# Mutating an antibody Fv against a bacterial four-helix bundle

The target was a bacterial four-helix bundle protein. Its site comprised two short loops and the helix ends flanking them, and the binder was an antibody Fv, a pair of heavy and light variable domains.

Target sequence: MAGGKEAVTSLAGRTFEFALRTMKLYAFLEKRSGAERVIGKQLLRSGTSIGANVEEAQGGQSRADFVAKYGIALKEARETCYWLRLLGESGLVGRSRLETLLQEASEIAKILAASILTAKGRTVAGKAQRRKGNT

Starting Fv: VH: QVQLQESGPGLVKPSQTLSLTCSFSGFSASSRFFSVGWIRQPSGKGLEWLAYIINTDVTFYNPSLKSRLTISKDTSKNQVSLKITSVTAADTAVYFCARIEDGAFDYWGQGTLVTVSS VL: DIQMTQSTSSLSASVGDRVTITCRASQRIGENLAWYQQKPGKAVKLLIYYADELQSGVPSRFSGSGSGTDYTLTISSLQQEDFATYFCQQNTNFRFTFGQGTKLEIK

Backbone model:
Amino acid sequence: MAGGKEAVTSLAGRTFEFALRTMKLYAFLEKRSGAERVIGKQLLRSGTSIGANVEEAQGGQSRADFVAKYGIALKEARETCYWLRLLGESGLVGRSRLETLLQEASEIAKILAASILTAKGRTVAGKAQRRKGNT
Amino acid sequence: QVQLQESGPGLVKPSQTLSLTCSFSGFSASSRFFSVGWIRQPSGKGLEWLAYIINTDVTFYNPSLKSRLTISKDTSKNQVSLKITSVTAADTAVYFCARIEDGAFDYWGQGTLVTVSS
Amino acid sequence: DIQMTQSTSSLSASVGDRVTITCRASQRIGENLAWYQQKPGKAVKLLIYYADELQSGVPSRFSGSGSGTDYTLTISSLQQEDFATYFCQQNTNFRFTFGQGTKLEIK
């Protein structure tokens, strides 16, 4: 649950900030033992890969390349949500450390999914030749 | 504010099943981060963790008590239950339920004494 | 499984004293350690989690430290209400183990 966020940020900016927050959480998890540490390594990889793929898509050469890179980012965002849920729902890590990060990861995944549909040129029924899509 | 309260039978005969209920308020059994466990303390002895359950009904048990334990949750009633089968005098203890947060038991009930006596 | 040892079962001290209670794990526990206070007739109270994080509402005279296998709870200036039994507890791999307890008594 993130409080009143007023800044307008690009998806590349949001995913970069998310990667920094993931790194901060990893610094905490790597001090733990057992499952938190192991899951932390997976979380770090997946959580930082979202922005890496979004950034790569910004320099892409085609619509197909953009869709492919955003597809990878979406898969990484969903995996990141899974690791965060696992940490919190298992009782290993408390709500205060995870809740806003999980919410942001989920929102990023939704944005990526919507952006992919838009880039594929989905046509609204009865409105031929216009591209309609929002993220 | 978080509160937990145990209820149990007080007295149970050997070989029977001990059933305990934890009722709580100030947090919800439907919360994504829900986690509640049971701890017991035999008279004059230390604390022994028994089991815990999370929101999705995944359960975790103290392996030294093997398969005698069953923990369950009733989300609509904000209750968690523990059953211990085939009780003996060694199961005589004060039983506590407690919320788990950050790998610790942050709020405890006052405990309920269960005596196993022939 | 991971054993938690509090080598001192009983400790005598006076009001105003600095008191240190120790806890040793049988293997590294990654600072996944909590301290509890238990008094007769009262609910068990969490004092410290993650080895050194103070629980909300706990007086600042309580502090925790340690890493690896060795951990301590310190009470910097003992108060009358601090005479109680103190337990450490680890959590690793979805399991919880408690130390045997250290009873802090009036000298």

All structures and binding effects here are model predictions, so experiments might show something different.

Binder residues carry the prefix H: or L: for the heavy or light chain, and target residues have none. Numbering is sequential along each chain and follows no antibody scheme.

In the starting model, the heavy chain covered the target loop around G91 and its neighboring helices, with H:F33 lying against G88, R95, L98 and E99. The light chain met the other loop, around S33. Each round was built on and compared with the baseline, the best design up to that point.

## Round 1: H:D102N

With H:D102N, predicted binding stayed about the same. In CDR-H3, the aspartate had formed a salt bridge with R97 and rested against G94. Asparagine, similar in shape but neutral, gave those up while keeping the hydrogen bond to the G94 backbone, suggesting that the charge added little. The starting design remained the baseline.

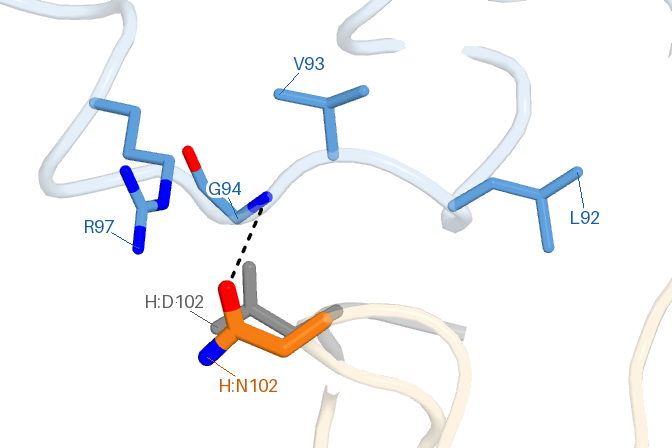
H:D102N near L92, V93, G94 and R97, with the old side chain in gray, the new one in orange and target residues in blue. The close-ups each come from a single predicted structure, whose polar contacts are dashed; the discussion ignores those that don't recur across predictions.

## Round 2: H:N55R + L:N93D

With H:N55R + L:N93D engineered in, the Fv was predicted to be a far tighter partner. H:N55 in CDR-H2 had made no lasting contact, whereas the longer, positive arginine formed a salt bridge with E89, despite the like charge of R85 nearby. In CDR-L3, L:N93 had only grazed G34 and A35; aspartate settled against G34 and hydrogen-bonded to the A35 backbone. Either mutation could have driven the gain, and both entered the baseline.

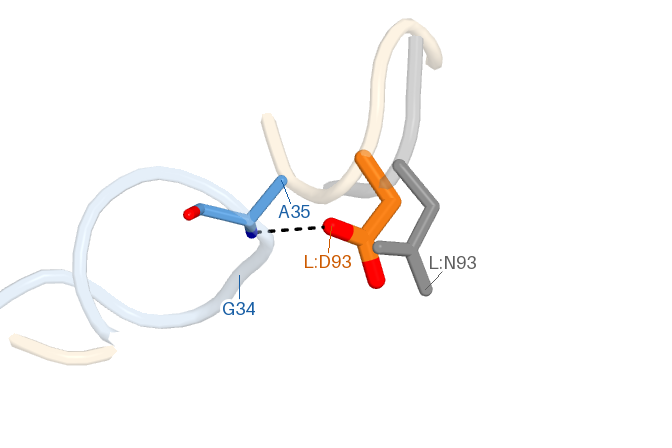
L:N93D beside target residues G34 and A35.

## Round 3: H:R32P

After H:R32P, the modelled interface was plausibly as stable as before. The CDR-H1 arginine had leaned on E89 and L102, while proline only brushed E89. Neighboring H:F33 picked up packing and a backbone hydrogen bond with E89, which may have compensated. The baseline kept its arginine.

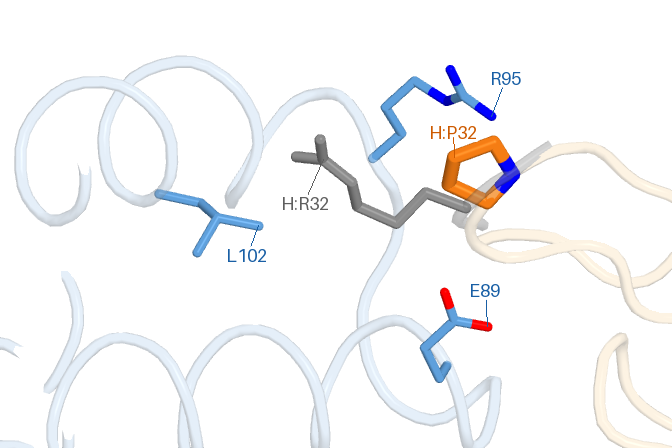
H:R32P with target residues E89, R95 and L102.

## Round 4: H:I54T

Predicted engagement by the H:I54T variant persisted essentially unchanged. Isoleucine in CDR-H2 had covered E89 and S90, and the smaller, polar threonine scarcely reached E89. Gains elsewhere, including a hydrogen bond from H:S31 to R95, may have offset the lost packing. The mutation was not kept.

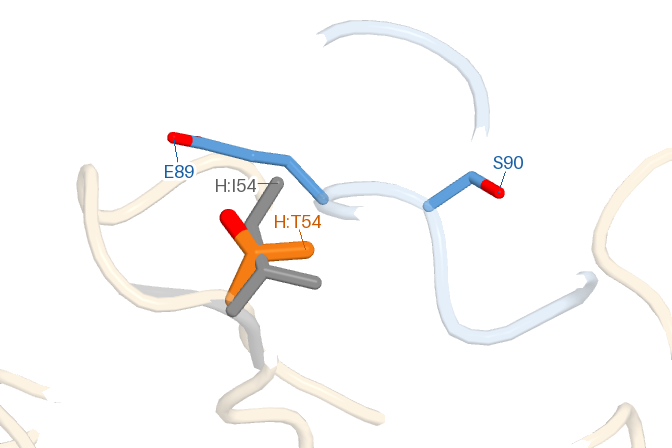
H:I54T beside target residues E89 and S90.

## Round 5: L:D93Y

For L:D93Y, predicted binding went down sharply. Aspartate had fitted against G34 and bonded to the A35 backbone, but the tyrosine variant could not be placed reliably on the target. An aromatic ring may be too bulky so close to that loop. L:D93 stayed.

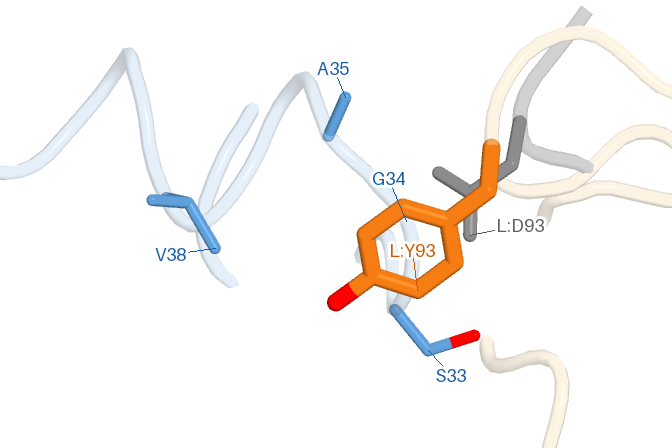
L:D93Y with target residues S33, G34, A35 and V38.

## Round 6: H:Y52N

Building in H:Y52N made the Fv a far looser partner in the prediction. This CDR-H2 tyrosine had hydrogen-bonded to the S90 backbone. Asparagine, probably too short to span the gap, found no consistent contact, and nearby H:I54 lost its packing against E89. The baseline was unchanged.

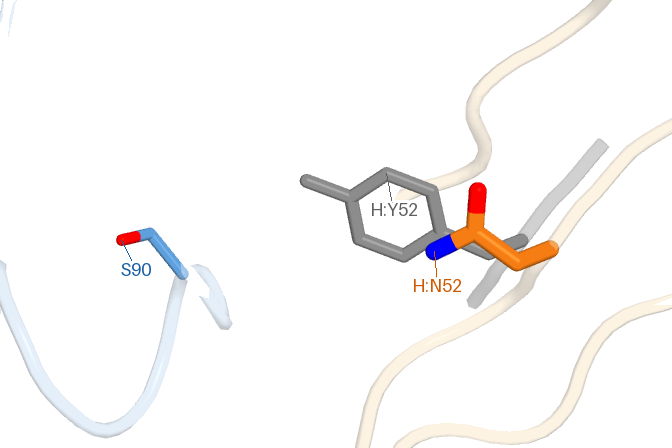
H:Y52N beside target residue S90.

## Round 7: H:S35R

The interface after H:S35R was predicted to be much less stable. The small CDR-H1 serine had only skimmed G91, and with arginine there was no dependable model of the complex. A residue with little contact can still occupy a tight space, and crowding is a plausible explanation here. Serine was retained.

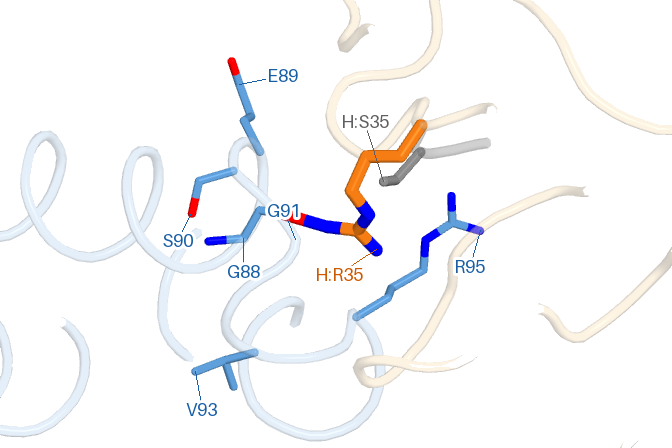
H:S35R with target residues G88, E89, S90, G91, V93 and R95.

## Round 8: H:I100T + L:N91H

Computed engagement by the H:I100T + L:N91H variant waned greatly. H:I100 had lightly touched G91, and the backbone of L:N91 had hydrogen-bonded to S33. The variant's position on the target was uncertain, so its contacts cannot explain the drop or assign it to either mutation. Neither was carried forward.

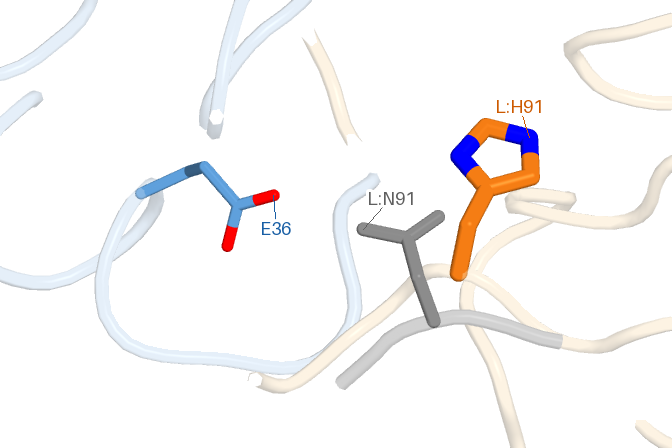
L:N91H near target residue E36, with the variant laid onto the baseline's pose.

## Round 9: H:F33Q + H:D102Y

With H:F33Q + H:D102Y, predicted binding fell steeply. H:F33 had packed against G88, R95 and L98, while H:D102 had engaged G94 and R97. No trustworthy arrangement emerged for the variant. Polar glutamine may be a poor substitute for the phenyl ring, tyrosine may crowd CDR-H3, or both. The baseline stood.

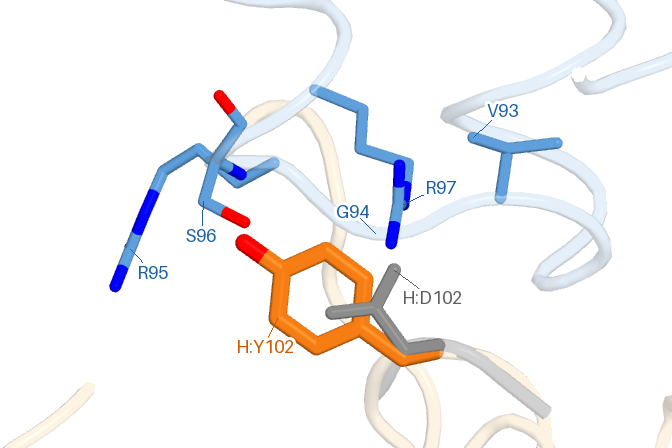
H:D102Y overlaid on the baseline's pose, beside target residues V93 through R97.

## Round 10: L:Y50D

Given L:Y50D, the Fv was expected to be a looser partner. The CDR-L2 tyrosine had lain against F28, R32 and R97. Aspartate still touched F28 and formed salt bridges with both arginines, but L:E53 lost its own bridge to R97. The new charge pairs apparently did not make up for that loss and for the ring's broad surface, perhaps because charged groups must shed water to pair up. Tyrosine stayed.

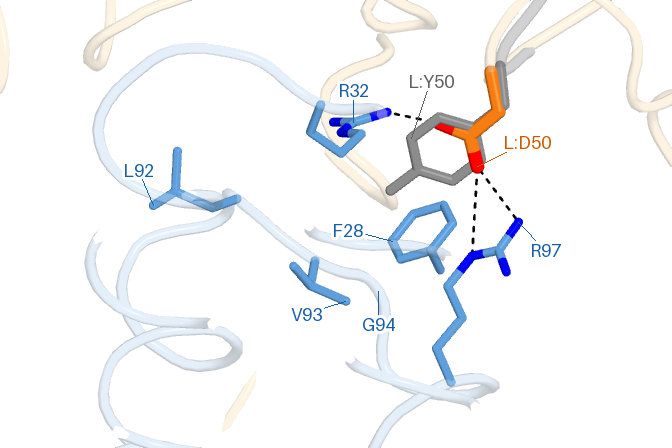
L:Y50D among target residues F28, R32, L92 and R97.

## Round 11: H:G103D

After H:G103D, the computed interface was far less stable. This CDR-H3 glycine had made glancing contact with G91 and L92, and the aspartate variant had no well-defined placement. Glycine fits where side chains cannot and permits unusual backbone angles, and either property could have mattered. The mutation was dropped.

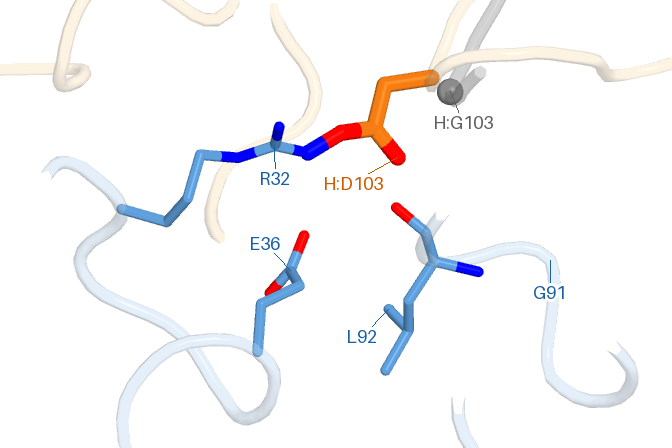
H:G103D with target residues R32, E36, G91 and L92.

## Round 12: H:R55N + H:D102N

Modelled engagement by the H:R55N + H:D102N variant weakened greatly. Returning H:R55 to asparagine removed the salt bridge to E89, while H:D102N removed the one to R97. L:T92 also lost its hydrogen bond to S33. Since H:D102N alone had made little difference in round 1, H:R55N was the likelier cause, although that comparison used an earlier baseline. Neither was kept.

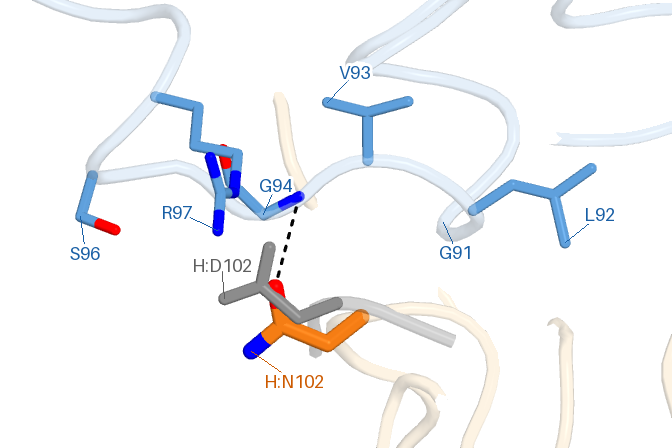
H:D102N with target residues G91, L92, G94 and R97.

## Round 13: L:R28Q + L:E53Y

For L:R28Q + L:E53Y, predicted binding went down. L:R28 in CDR-L1 had no regular contact with the target, and glutamine merely grazed S33. In CDR-L2, tyrosine replaced the salt bridge from L:E53 to R97 with faint contacts to F28 and R97. That lost bridge is a plausible cause, though the mutations were not tested separately. The baseline held.

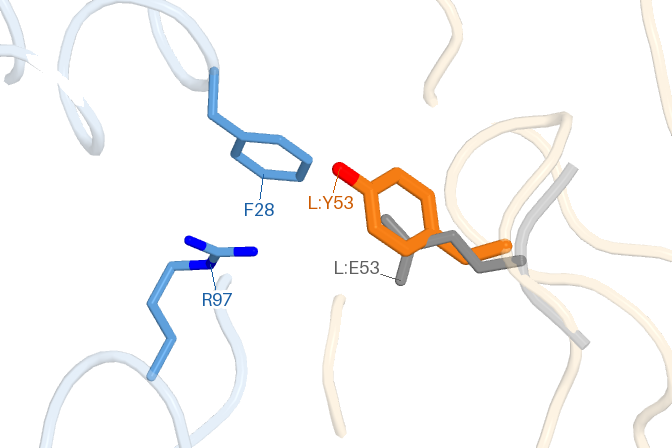
L:E53Y beside target residues F28 and R97.

## Round 14: H:T56S

With H:T56S introduced, the Fv became a tighter predicted partner. Threonine in CDR-H2 had hardly touched E89, whereas serine hydrogen-bonded to it. Both carry a hydroxyl, so shedding the methyl group may have let it turn toward the glutamate. Elsewhere, H:S31 gained a hydrogen bond to R95, and the backbone of H:D102 bonded to that of G91. H:T56S joined the baseline.

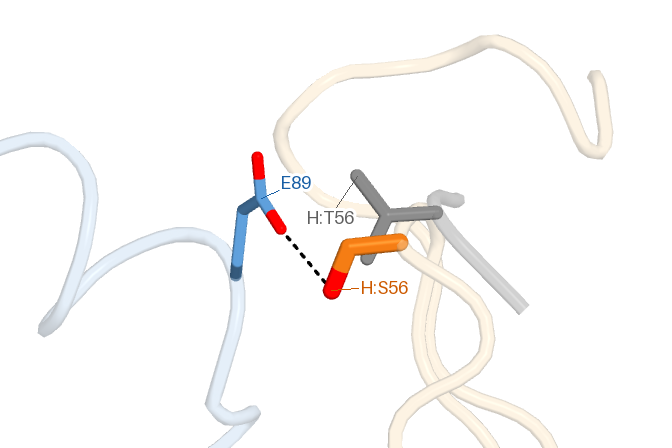
H:T56S beside target residue E89.

## Round 15: H:R32Y + L:D93N

The modelled interface after H:R32Y + L:D93N was plausibly less stable. Tyrosine kept the arginine's contact with L102 and added R85. Asparagine preserved the hydrogen bond to A35 but no longer packed against G34. Backbone hydrogen bonds from H:D102 to G91 and from L:N91 to S33 disappeared, while CDR-L1 gained contacts. These mixed changes point to no single cause, and the pair was set aside.

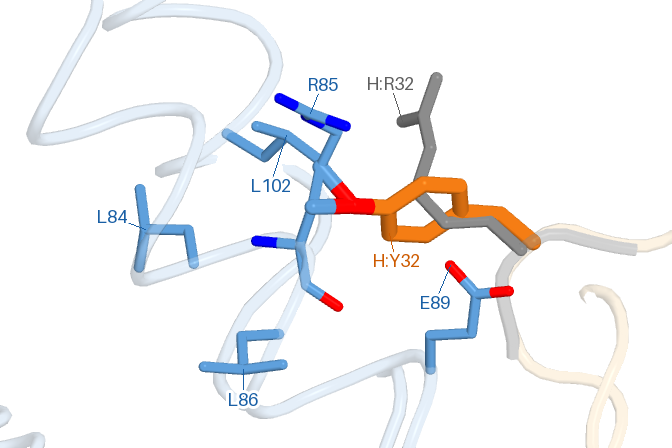
H:R32Y with target residues R85, E89 and L102.

## Round 16: H:D102H

Predicted engagement by the H:D102H variant intensified. Histidine kept the backbone hydrogen bond with G91 and packed against G94, giving up aspartate's hydrogen bond to G94 and its salt bridge to R97. The backbones of H:R32 and H:S56 also gained hydrogen bonds to E89. Glycine leaves the target's backbone exposed, which may suit a compact, flat ring, and as in round 1 the negative charge seemed dispensable. This variant became the baseline.

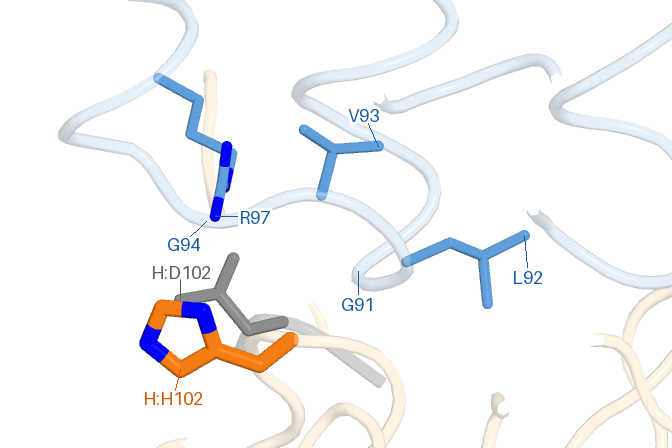
H:D102H with target residues G91, L92, V93, G94 and R97.

## Round 17: H:I54L + H:R55N

With H:I54L + H:R55N, computed binding dropped sharply. Leucine covered E89 and S90 as isoleucine had, but asparagine lost the arginine's packing and salt bridge with E89. The hydrogen bonds from H:Y52 to S90 and from the H:S56 backbone to E89 went too. Together with round 12, this implicates H:R55N, though it was never tested alone. The baseline was retained.

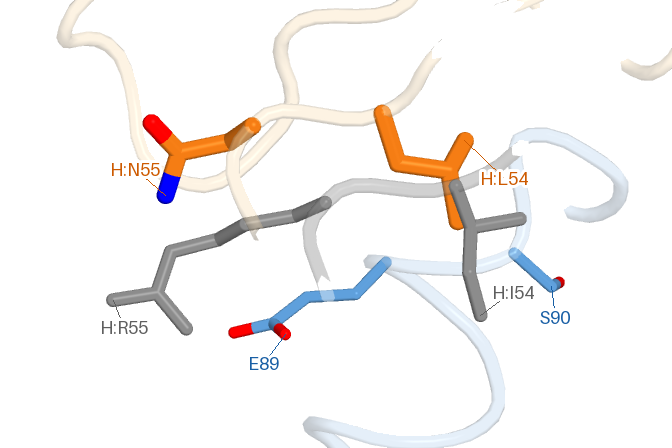
H:I54L + H:R55N beside target residues E89 and S90.

## The final design

The best design overall came from round 16 and carried H:N55R + H:T56S + H:D102H + L:N93D. It ranked far above the start, and its interface was predicted with confidence.

Final Fv: VH: QVQLQESGPGLVKPSQTLSLTCSFSGFSASSRFFSVGWIRQPSGKGLEWLAYIIRSDVTFYNPSLKSRLTISKDTSKNQVSLKITSVTAADTAVYFCARIEHGAFDYWGQGTLVTVSS VL: DIQMTQSTSSLSASVGDRVTITCRASQRIGENLAWYQQKPGKAVKLLIYYADELQSGVPSRFSGSGSGTDYTLTISSLQQEDFATYFCQQNTDFRFTFGQGTKLEIK

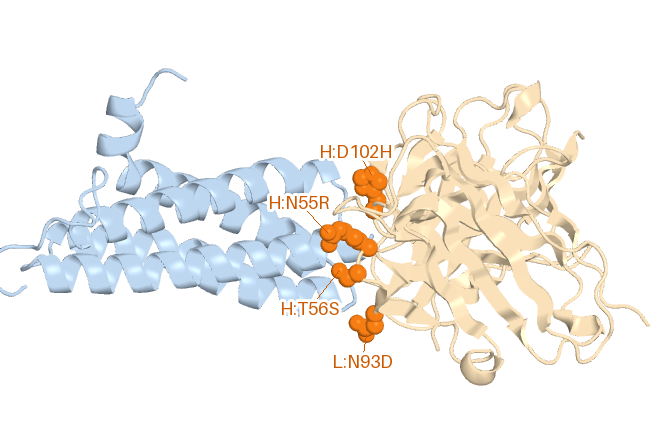
The whole final complex, with the target in pale blue, the binder in pale orange and side chains that differ from the start as orange spheres.

## What this target wants from a binder

The predictions favor surrounding E89 with complementary side chains from CDR-H2: a long, positive one at H:55 and a small hydroxyl at H:56. Next to them, H:Y52 has the reach to bond to the S90 backbone. H:R32 and H:I54 appear more forgiving, having accepted proline and threonine, respectively.

Along the loop from G91 to G94, the models favor a close fit and hydrogen bonds to the target's backbone. That means keeping H:S35 and H:G103 small, with histidine preferred over aspartate at H:102. H:F33 supplies aromatic packing beside this loop and H:I100 rests on G91, although neither was mutated alone.

On the light chain, the favored design has an aromatic L:Y50 against F28, an acidic L:E53 paired with R97 and a compact, polar L:D93 at the A35 backbone, while L:N32, L:N91 and L:T92 hydrogen-bond to S33.

The predictions argue against removing the arginine at H:55, shortening the tyrosines at H:52 and L:50, putting larger, charged residues at H:35 or H:103, or placing a bulky ring at L:93. They also caution against choosing a residue for its salt bridges alone: at both L:50 and H:102, a ring packed against the target fared better than an aspartate paired with arginine.